# Reading a nanobody interface, mutation by mutation

The starting design is a 112-residue nanobody that sits against a largely helical patch of its target, an integrase DNA-binding domain-containing protein from Novosphingobium. Every structure and change in binding described here is computed, not measured.

Target sequence: MPLKELEVKYAPRRQRPYKLSDGGGLHVLVQPNGSKLWRLKYRFNGKEKLLSFGKYPDVTLATARAKRGEAKALLADGVDPAALRQAEQKEPSVGFGDCLTGSTMPFRRHDR

Starting nanobody: EVQLVESGGGLVQAGGSLRLSCVASGITISNKYMAWYRQPPGNERDWVATIGKKSKVYADSVKGRFTVSRDNAKNTLYLQMNSLEPEDTATYYCWDLLSRIWGQGTLVTVSS

Predicted structure:
């Protein structure tokens, strides 16, 4: 059964970690300290694998579902989503280059 | 230089249909992971659909009403939108998953 936003928001702490499933392998892991982690459970080449999408509420239910959708398209084509992780590792900086360290990402200015 | 140019937006009555186009230049879109996103007025950009090599995945809010497709000969991505609702009012963007390039967007307004 798909999750509702309020179920994630108000999920209680327990003494042991537990999961709330959104279907399609997406779940939120609720830890005893109250942290809530989005994860995708999937199978690739006969192995069960787990991909982290980040923490609620920094990653919303809508964003977690978007990440699942992109992962499902890759899996349907035989591509492991772990090889092509997107927003979690390379968050786009709109008009803002790399921070003070400079130049590992060239600044792009095609939409001023 | 890679460019994505969306078109086909406009004003449409509720229940109507509209087809959006995204013409790519500087890349070939065949076999690439492409997506449609939308940004309702005053809100964050939401995922709509992703097309891979042979897969298509949709957000629950548009499933059954929207169809993503591509024409490799024209290097063009399409979004067919049927049974439009006022809640579909947004600027629609295409997105190349790997190059991480956005188009400029095309506005769709659905009046009741």
């Amino acid at each position: 059964m798909p999750l509702k936003e309020l179920e994630v928001k108000y999920a209680p702490r327990r003494q042991r970690p537990y999961k709330l499933s959104d279907g399609g392998g997406l779940h939120v892991l609720v830890q005893p300290n109250g942290s809530k982690l989005w994860r995708l459970k999937y199978r690739f080449n006969g192995k069960e694998k787990l991909l982290s999408f980040g923490k609620y509420p920094d990653v919303t239910l809508a964003t977690a579902r978007a990440k699942r959708g992109e992962a499902k398209a890759l899996l349907a084509d035989g591509v492991d989503p772990a090889a092509l992780r997107q927003a979690e590792q390379k968050e786009p900086s709109v008009g803002f280059g790399d921070c003070l360290t400079g130049s590992t990402m060239p600044f792009r200015r095609h939409d001023r | 230089e890679v460019q994505l140019v969306e078109s086909g937006g406009g004003l449409v009555q509720a229940g109507g249909s509209l087809r959006l186009s995204c013409v790519a230049s500087g890349i070939t879109i065949s076999n690439k992971y492409m997506a449609w996103y939308r940004q309702p007025p005053g809100n964050e950009r939401d995922w709509v659909a992703t097309i891979g090599k042979k897969s298509k995945v949709y957000a629950d809010s548009v499933k059954g009403r929207f169809t993503v497709s591509r024409d490799n000969a024209k290097n063009t991505l399409y979004l067919q939108m049927n049974s439009l609702e006022p809640e579909d009012t947004a600027t629609y963007y295409c997105w190349d998953l790997l190059s991480r390039i956005w188009g400029q967007g095309t506005l769709v307004t659905v009046s009741s």

Residues are numbered sequentially along each chain, without an antibody numbering scheme. In the nanobody's CDR1 loop, Y33 rests on target A73, L74 and D77 and hydrogen-bonds to D77. In CDR2, K53 and K54 make backbone hydrogen bonds to that same aspartate, while T50, S55 and V57 gather around target A73. From CDR3, L97 leans on target E70 and L98 on target L84. The framework joins in too: W47 covers target A66 and G69, and Y37 hydrogen-bonds to target E70.

Each candidate carries mutations in the nanobody and is compared with the template, the best design so far.

## Y33F+G52R

Is binding preserved in the Y33F+G52R candidate?

Prediction: No, it's reduced. Y33F removes the hydroxyl that bonds to target D77, and G52R puts a long side chain where a CDR2 glycine only grazes D77. The candidate cannot be placed reliably on the target, and the two effects cannot be separated.

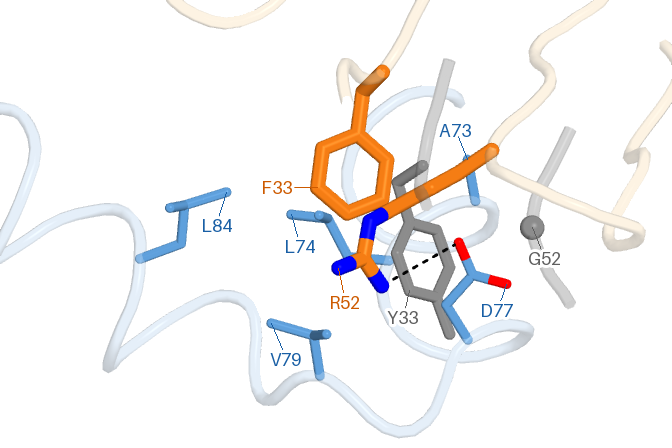
Y33F+G52R beside target A73, L74, D77, V79 and L84, with old side chains gray, new ones orange and target residues blue. Here and below, any dashes link polar atoms that lie close in one sampled model; the text follows the consensus of the predictions, so the two can differ.

## R100T

Which way does affinity move with R100T?

Prediction: Downward. R100, in CDR3, has no lasting contact with the target, and the threonine version has no dependable pose. A positive charge is gone, but the contacts don't explain the loss.

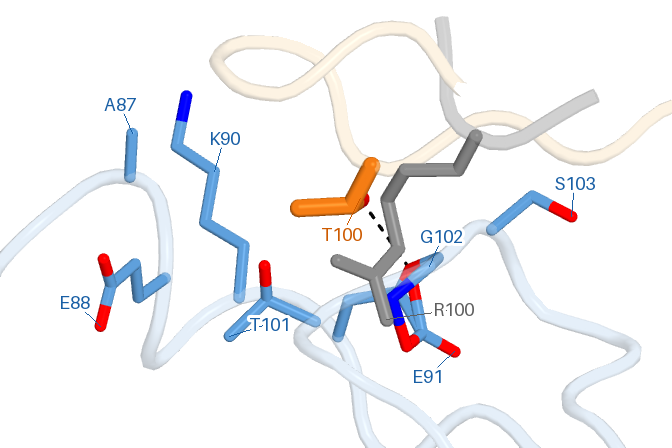
R100T with nearby target residues, including E88, K90 and E91.

## S99R

Does S99R impair binding?

Prediction: No, it improves binding, and this candidate becomes the template. Neither serine nor arginine at this CDR3 position holds a steady contact. The nanobody shifts, however, bringing framework E44 against target A62, so the benefit may be indirect.

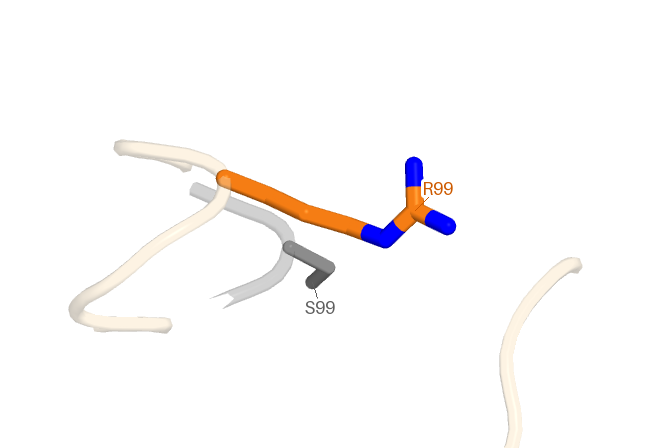
S99R, with no target residue close enough to draw.

## K53I

Should K53I be considered a downgrade from the template?

Prediction: No, essentially a lateral move, and it is not kept. The hydrogen bond to target D77 survives, as it uses the backbone of residue 53. In the adjusted pose, nanobody S55 gains packing against target A73 while Y33 loses its packing against D77.

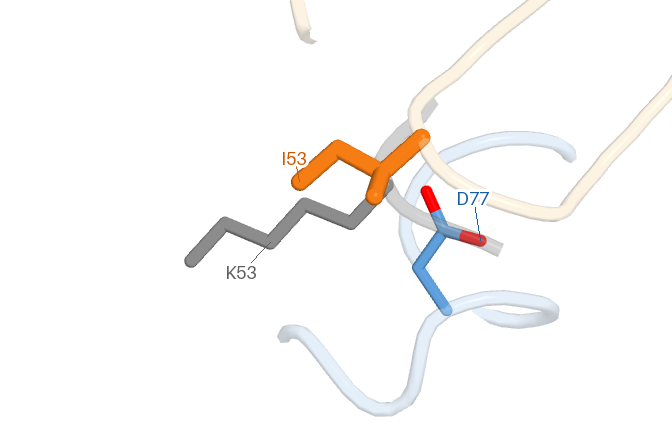
K53I next to target D77.

## N31G+K56R

Can N31G+K56R be regarded as beneficial for engaging the target?

Prediction: Yes, it is beneficial, and both mutations enter the template. Neither position 31 in CDR1 nor 56 in CDR2 touches the target consistently, before or after. The pose moves and nanobody S55 settles against target A73. Glycine's flexibility might help the loop adjust, but either mutation could be responsible.

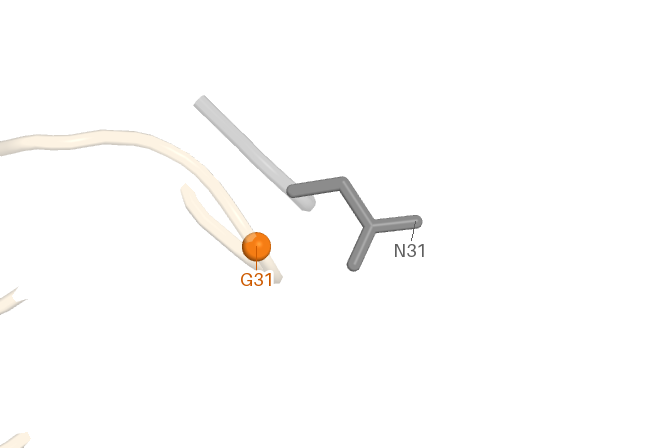
N31G, with no target residue within drawing range.

## W95Q

Suppose W95Q were present. Would the nanobody become a poorer binder?

Prediction: No, about as good as before, and the template keeps W95. This CDR3 tryptophan hydrogen-bonds to target E70 in the template, whereas glutamine finds no steady partner in the shifted pose. That bond appears dispensable.

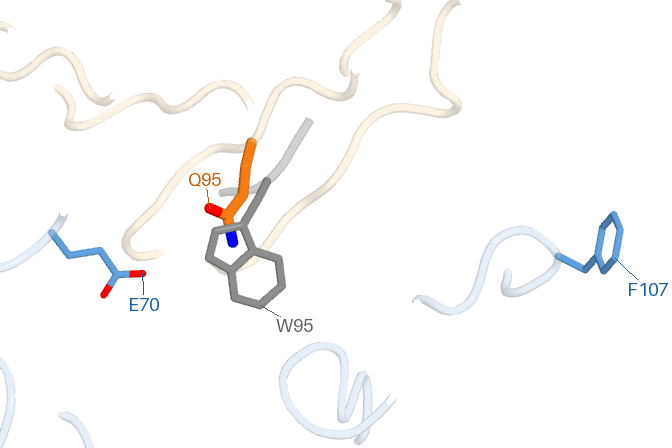
W95Q near target E70 and F107.

## K53N

Is binding preserved with K53N?

Prediction: No, it's reduced. The pose changes, yet asparagine keeps the backbone hydrogen bond to target D77, so the contacts offer no clear cause. Losing lysine's charge is unlikely to be the whole story, since uncharged isoleucine is tolerated here.

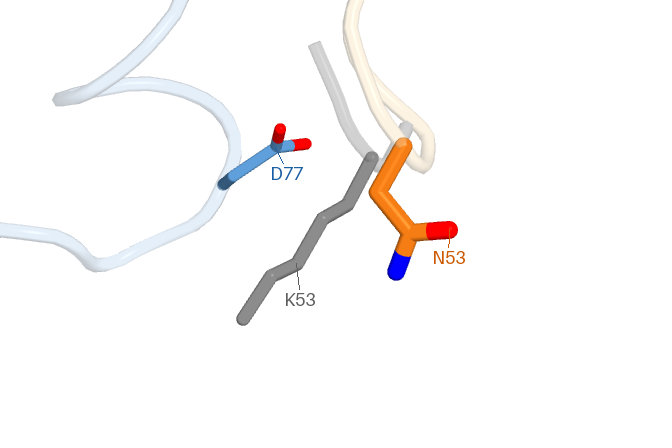
K53N next to target D77.

## V57W

In which direction does V57W move affinity?

Prediction: Sharply downward. The compact CDR2 valine fits against K72 and A73 on the target helix, and with tryptophan no convincing pose emerges. The large ring system probably needs more room than this close approach allows.

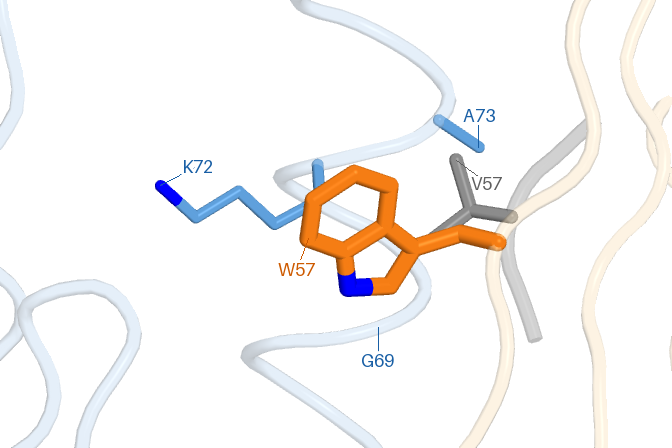
V57W alongside target G69, K72 and A73.

## R100D

Does R100D impair binding?

Prediction: Yes, severely. The arginine has no steady contact to lose, yet the aspartate candidate lacks a reliable pose. Reversing the charge may be unwelcome near a site bearing acidic residues. That would also fit R100T, though no specific contact confirms it.

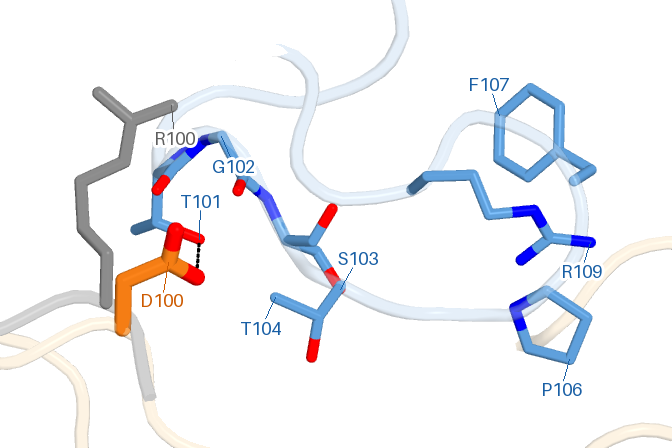
R100D with target T101 through T104, P106, F107 and R109.

## K53I+L97M

Is K53I+L97M a downgrade from the template?

Prediction: No, an upgrade, and both mutations are carried forward. I53 keeps the backbone bond to target D77 and now packs against it as well. The flexible M97 retains leucine's contact with target E70 and also reaches the hydrophobic L74. As the pose shifts, nanobody Y37 loses its bond to E70, and L98 leaves target L84. K53I alone was neutral on an earlier template, which suggests a role for L97M or the pairing, without isolating either.

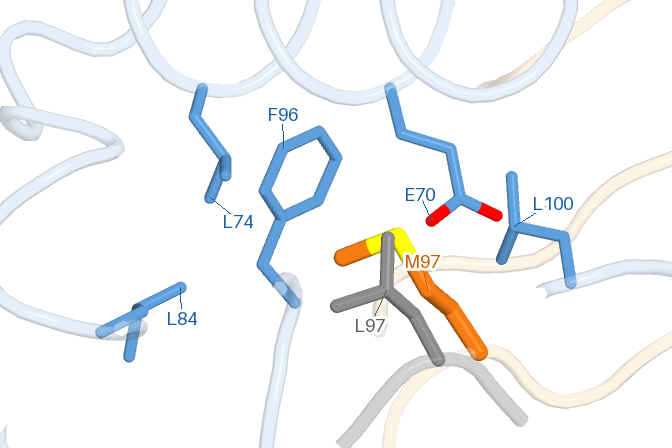
L97M among target E70, L74, L84, F96 and L100.

## S55D

Can S55D be counted as beneficial?

Prediction: No, it is highly detrimental. By now S55 hydrogen-bonds to the backbone of target A73, bonds to D77 through both backbone and side chain, and nestles against A73 and A76. Aspartate yields no trustworthy pose, plausibly because it replaces a hydrogen-bond donor with a negative charge right beside D77.

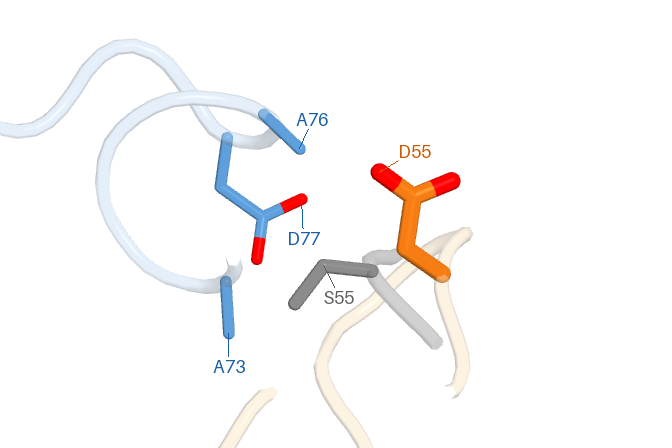
S55D facing target A73, A76 and D77.

## Y33L

Suppose the template carried Y33L. Would it be a poorer binder?

Prediction: Yes, a far poorer one. Tyrosine spans target A73, L74 and D77 and hydrogen-bonds to the last. Leucine, in a shifted pose, touches only L74. A hydrophobic side chain without tyrosine's reach and polar tip seems insufficient.

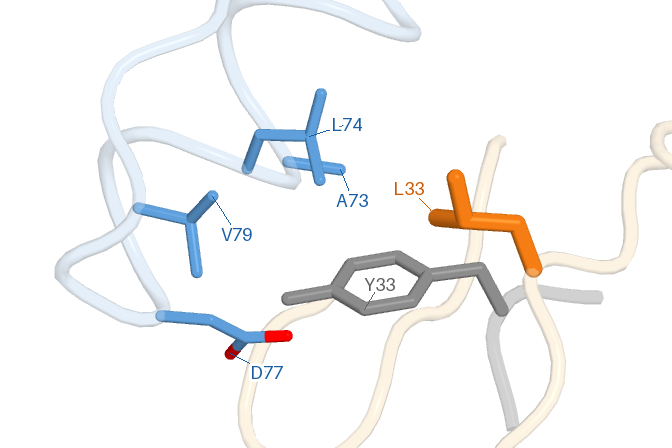
Y33L with target A73, L74, D77 and V79.

## M97R

Is binding preserved in the M97R candidate?

Prediction: Preserved and improved, making this the new template. The pose adjusts, and arginine gives up methionine's contact with target L74 but still lies against E70. It also forms salt bridges with target E70 and E88. A long side chain with a positive tip can both pack and pair with acids, which likely explains the gain.

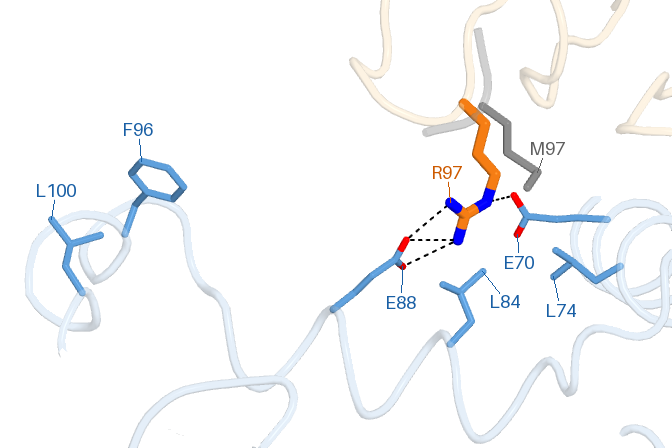
M97R amid target residues including E70, L74, L84 and E88.

## S55A+R100N

Where does affinity go with S55A+R100N?

Prediction: Steeply downward. A55 keeps its packing against target A73 and its backbone bond to D77, but lacks serine's side-chain hydrogen bonds to both. The pose moves, and N100 just brushes target C99, where arginine had no steady partner. Other changes at both positions also fare poorly, so neither mutation can take sole blame.

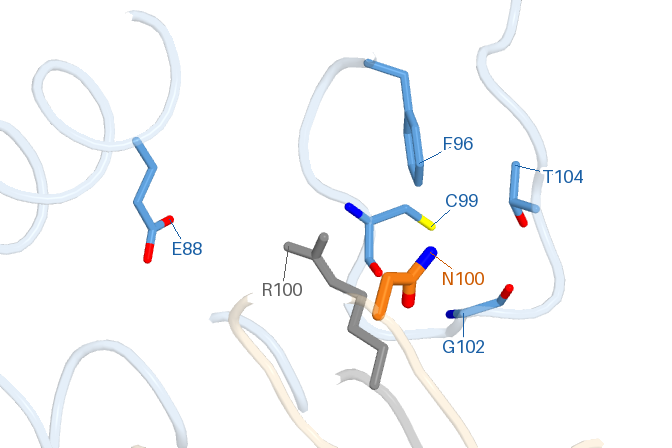
R100N near target E88, F96, C99, G102 and T104.

## Y33R+R97E

Does Y33R+R97E impair binding?

Prediction: Yes, binding is greatly impaired. R33 touches only target L74 and, despite its charge, does not pair with D77. E97 still lies against target E70, but the salt bridges give way to like charges at close range. Nanobody I53 also loses its packing against D77 as the pose changes. Both mutations plausibly contribute.

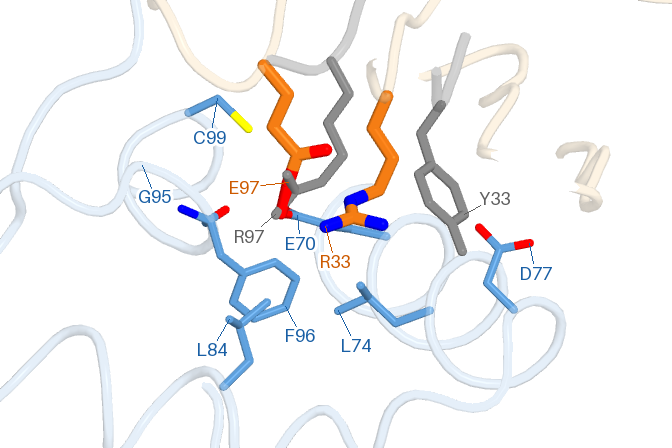
Y33R+R97E with target residues including E70, L74, D77 and L84.

## Y33F

Should Y33F on its own be considered a downgrade?

Prediction: Yes, a large one. Tyrosine covers target A73, L74 and D77, and although phenylalanine keeps the ring, the candidate cannot be placed with confidence. Only the hydroxyl is missing, which points to its hydrogen bond with D77 as an anchor.

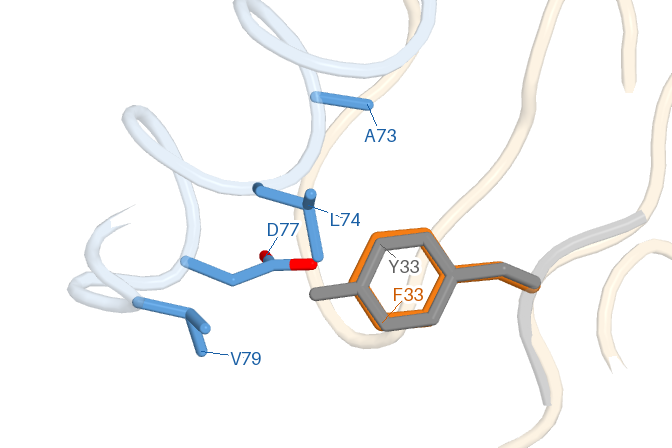
Y33F laid onto the template's pose, with target A73, L74, D77 and V79.

## The resulting design

The best design is the M97R candidate, which differs from the start by N31G+K53I+K56R+L97R+S99R. It is predicted to bind far better than the starting nanobody, and its interface is modelled with confidence.

Final sequence: EVQLVESGGGLVQAGGSLRLSCVASGITISGKYMAWYRQPPGNERDWVATIGIKSRVYADSVKGRFTVSRDNAKNTLYLQMNSLEPEDTATYYCWDRLRRIWGQGTLVTVSS

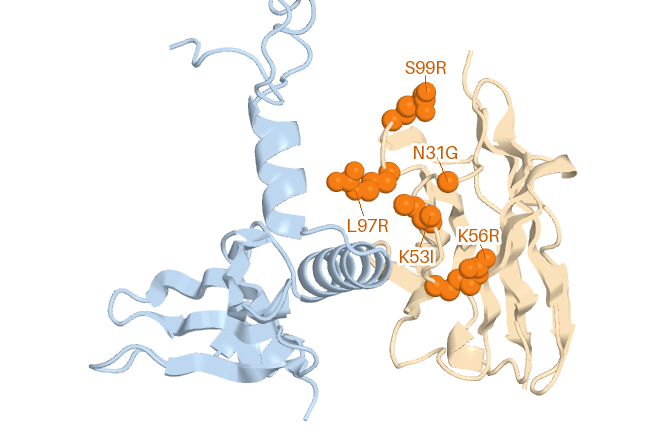
The whole final complex, with the target pale blue, the nanobody pale orange and side chains that differ from the start as orange spheres.

## What this target wants from a binder

The predictions favor a binder that lies close against the helix around target A73 and satisfies the acidic residues nearby. Target D77 is the hub, accepting hydrogen bonds from the CDR2 backbone and the hydroxyls of nanobody Y33 and S55. Tyrosine and serine outdo every replacement tried at those positions, though S55A is seen only in a pair. Nanobody position 97 does best with arginine, which bridges target E70 and E88. Position 57 suits a compact valine, and 53 accepts lysine or isoleucine. Framework Y37, E44 and W47 extend the interface over target T60, A62, A66 and G69, although no candidate tests them.

The predictions also favor arginine at nanobody positions 99 and 100, even without steady contacts. They argue against dropping the hydroxyl at 33, putting asparagine at 53 or a bulky ring at 57, and placing a negative charge at 55, 100 or, judging from a paired mutation, 97.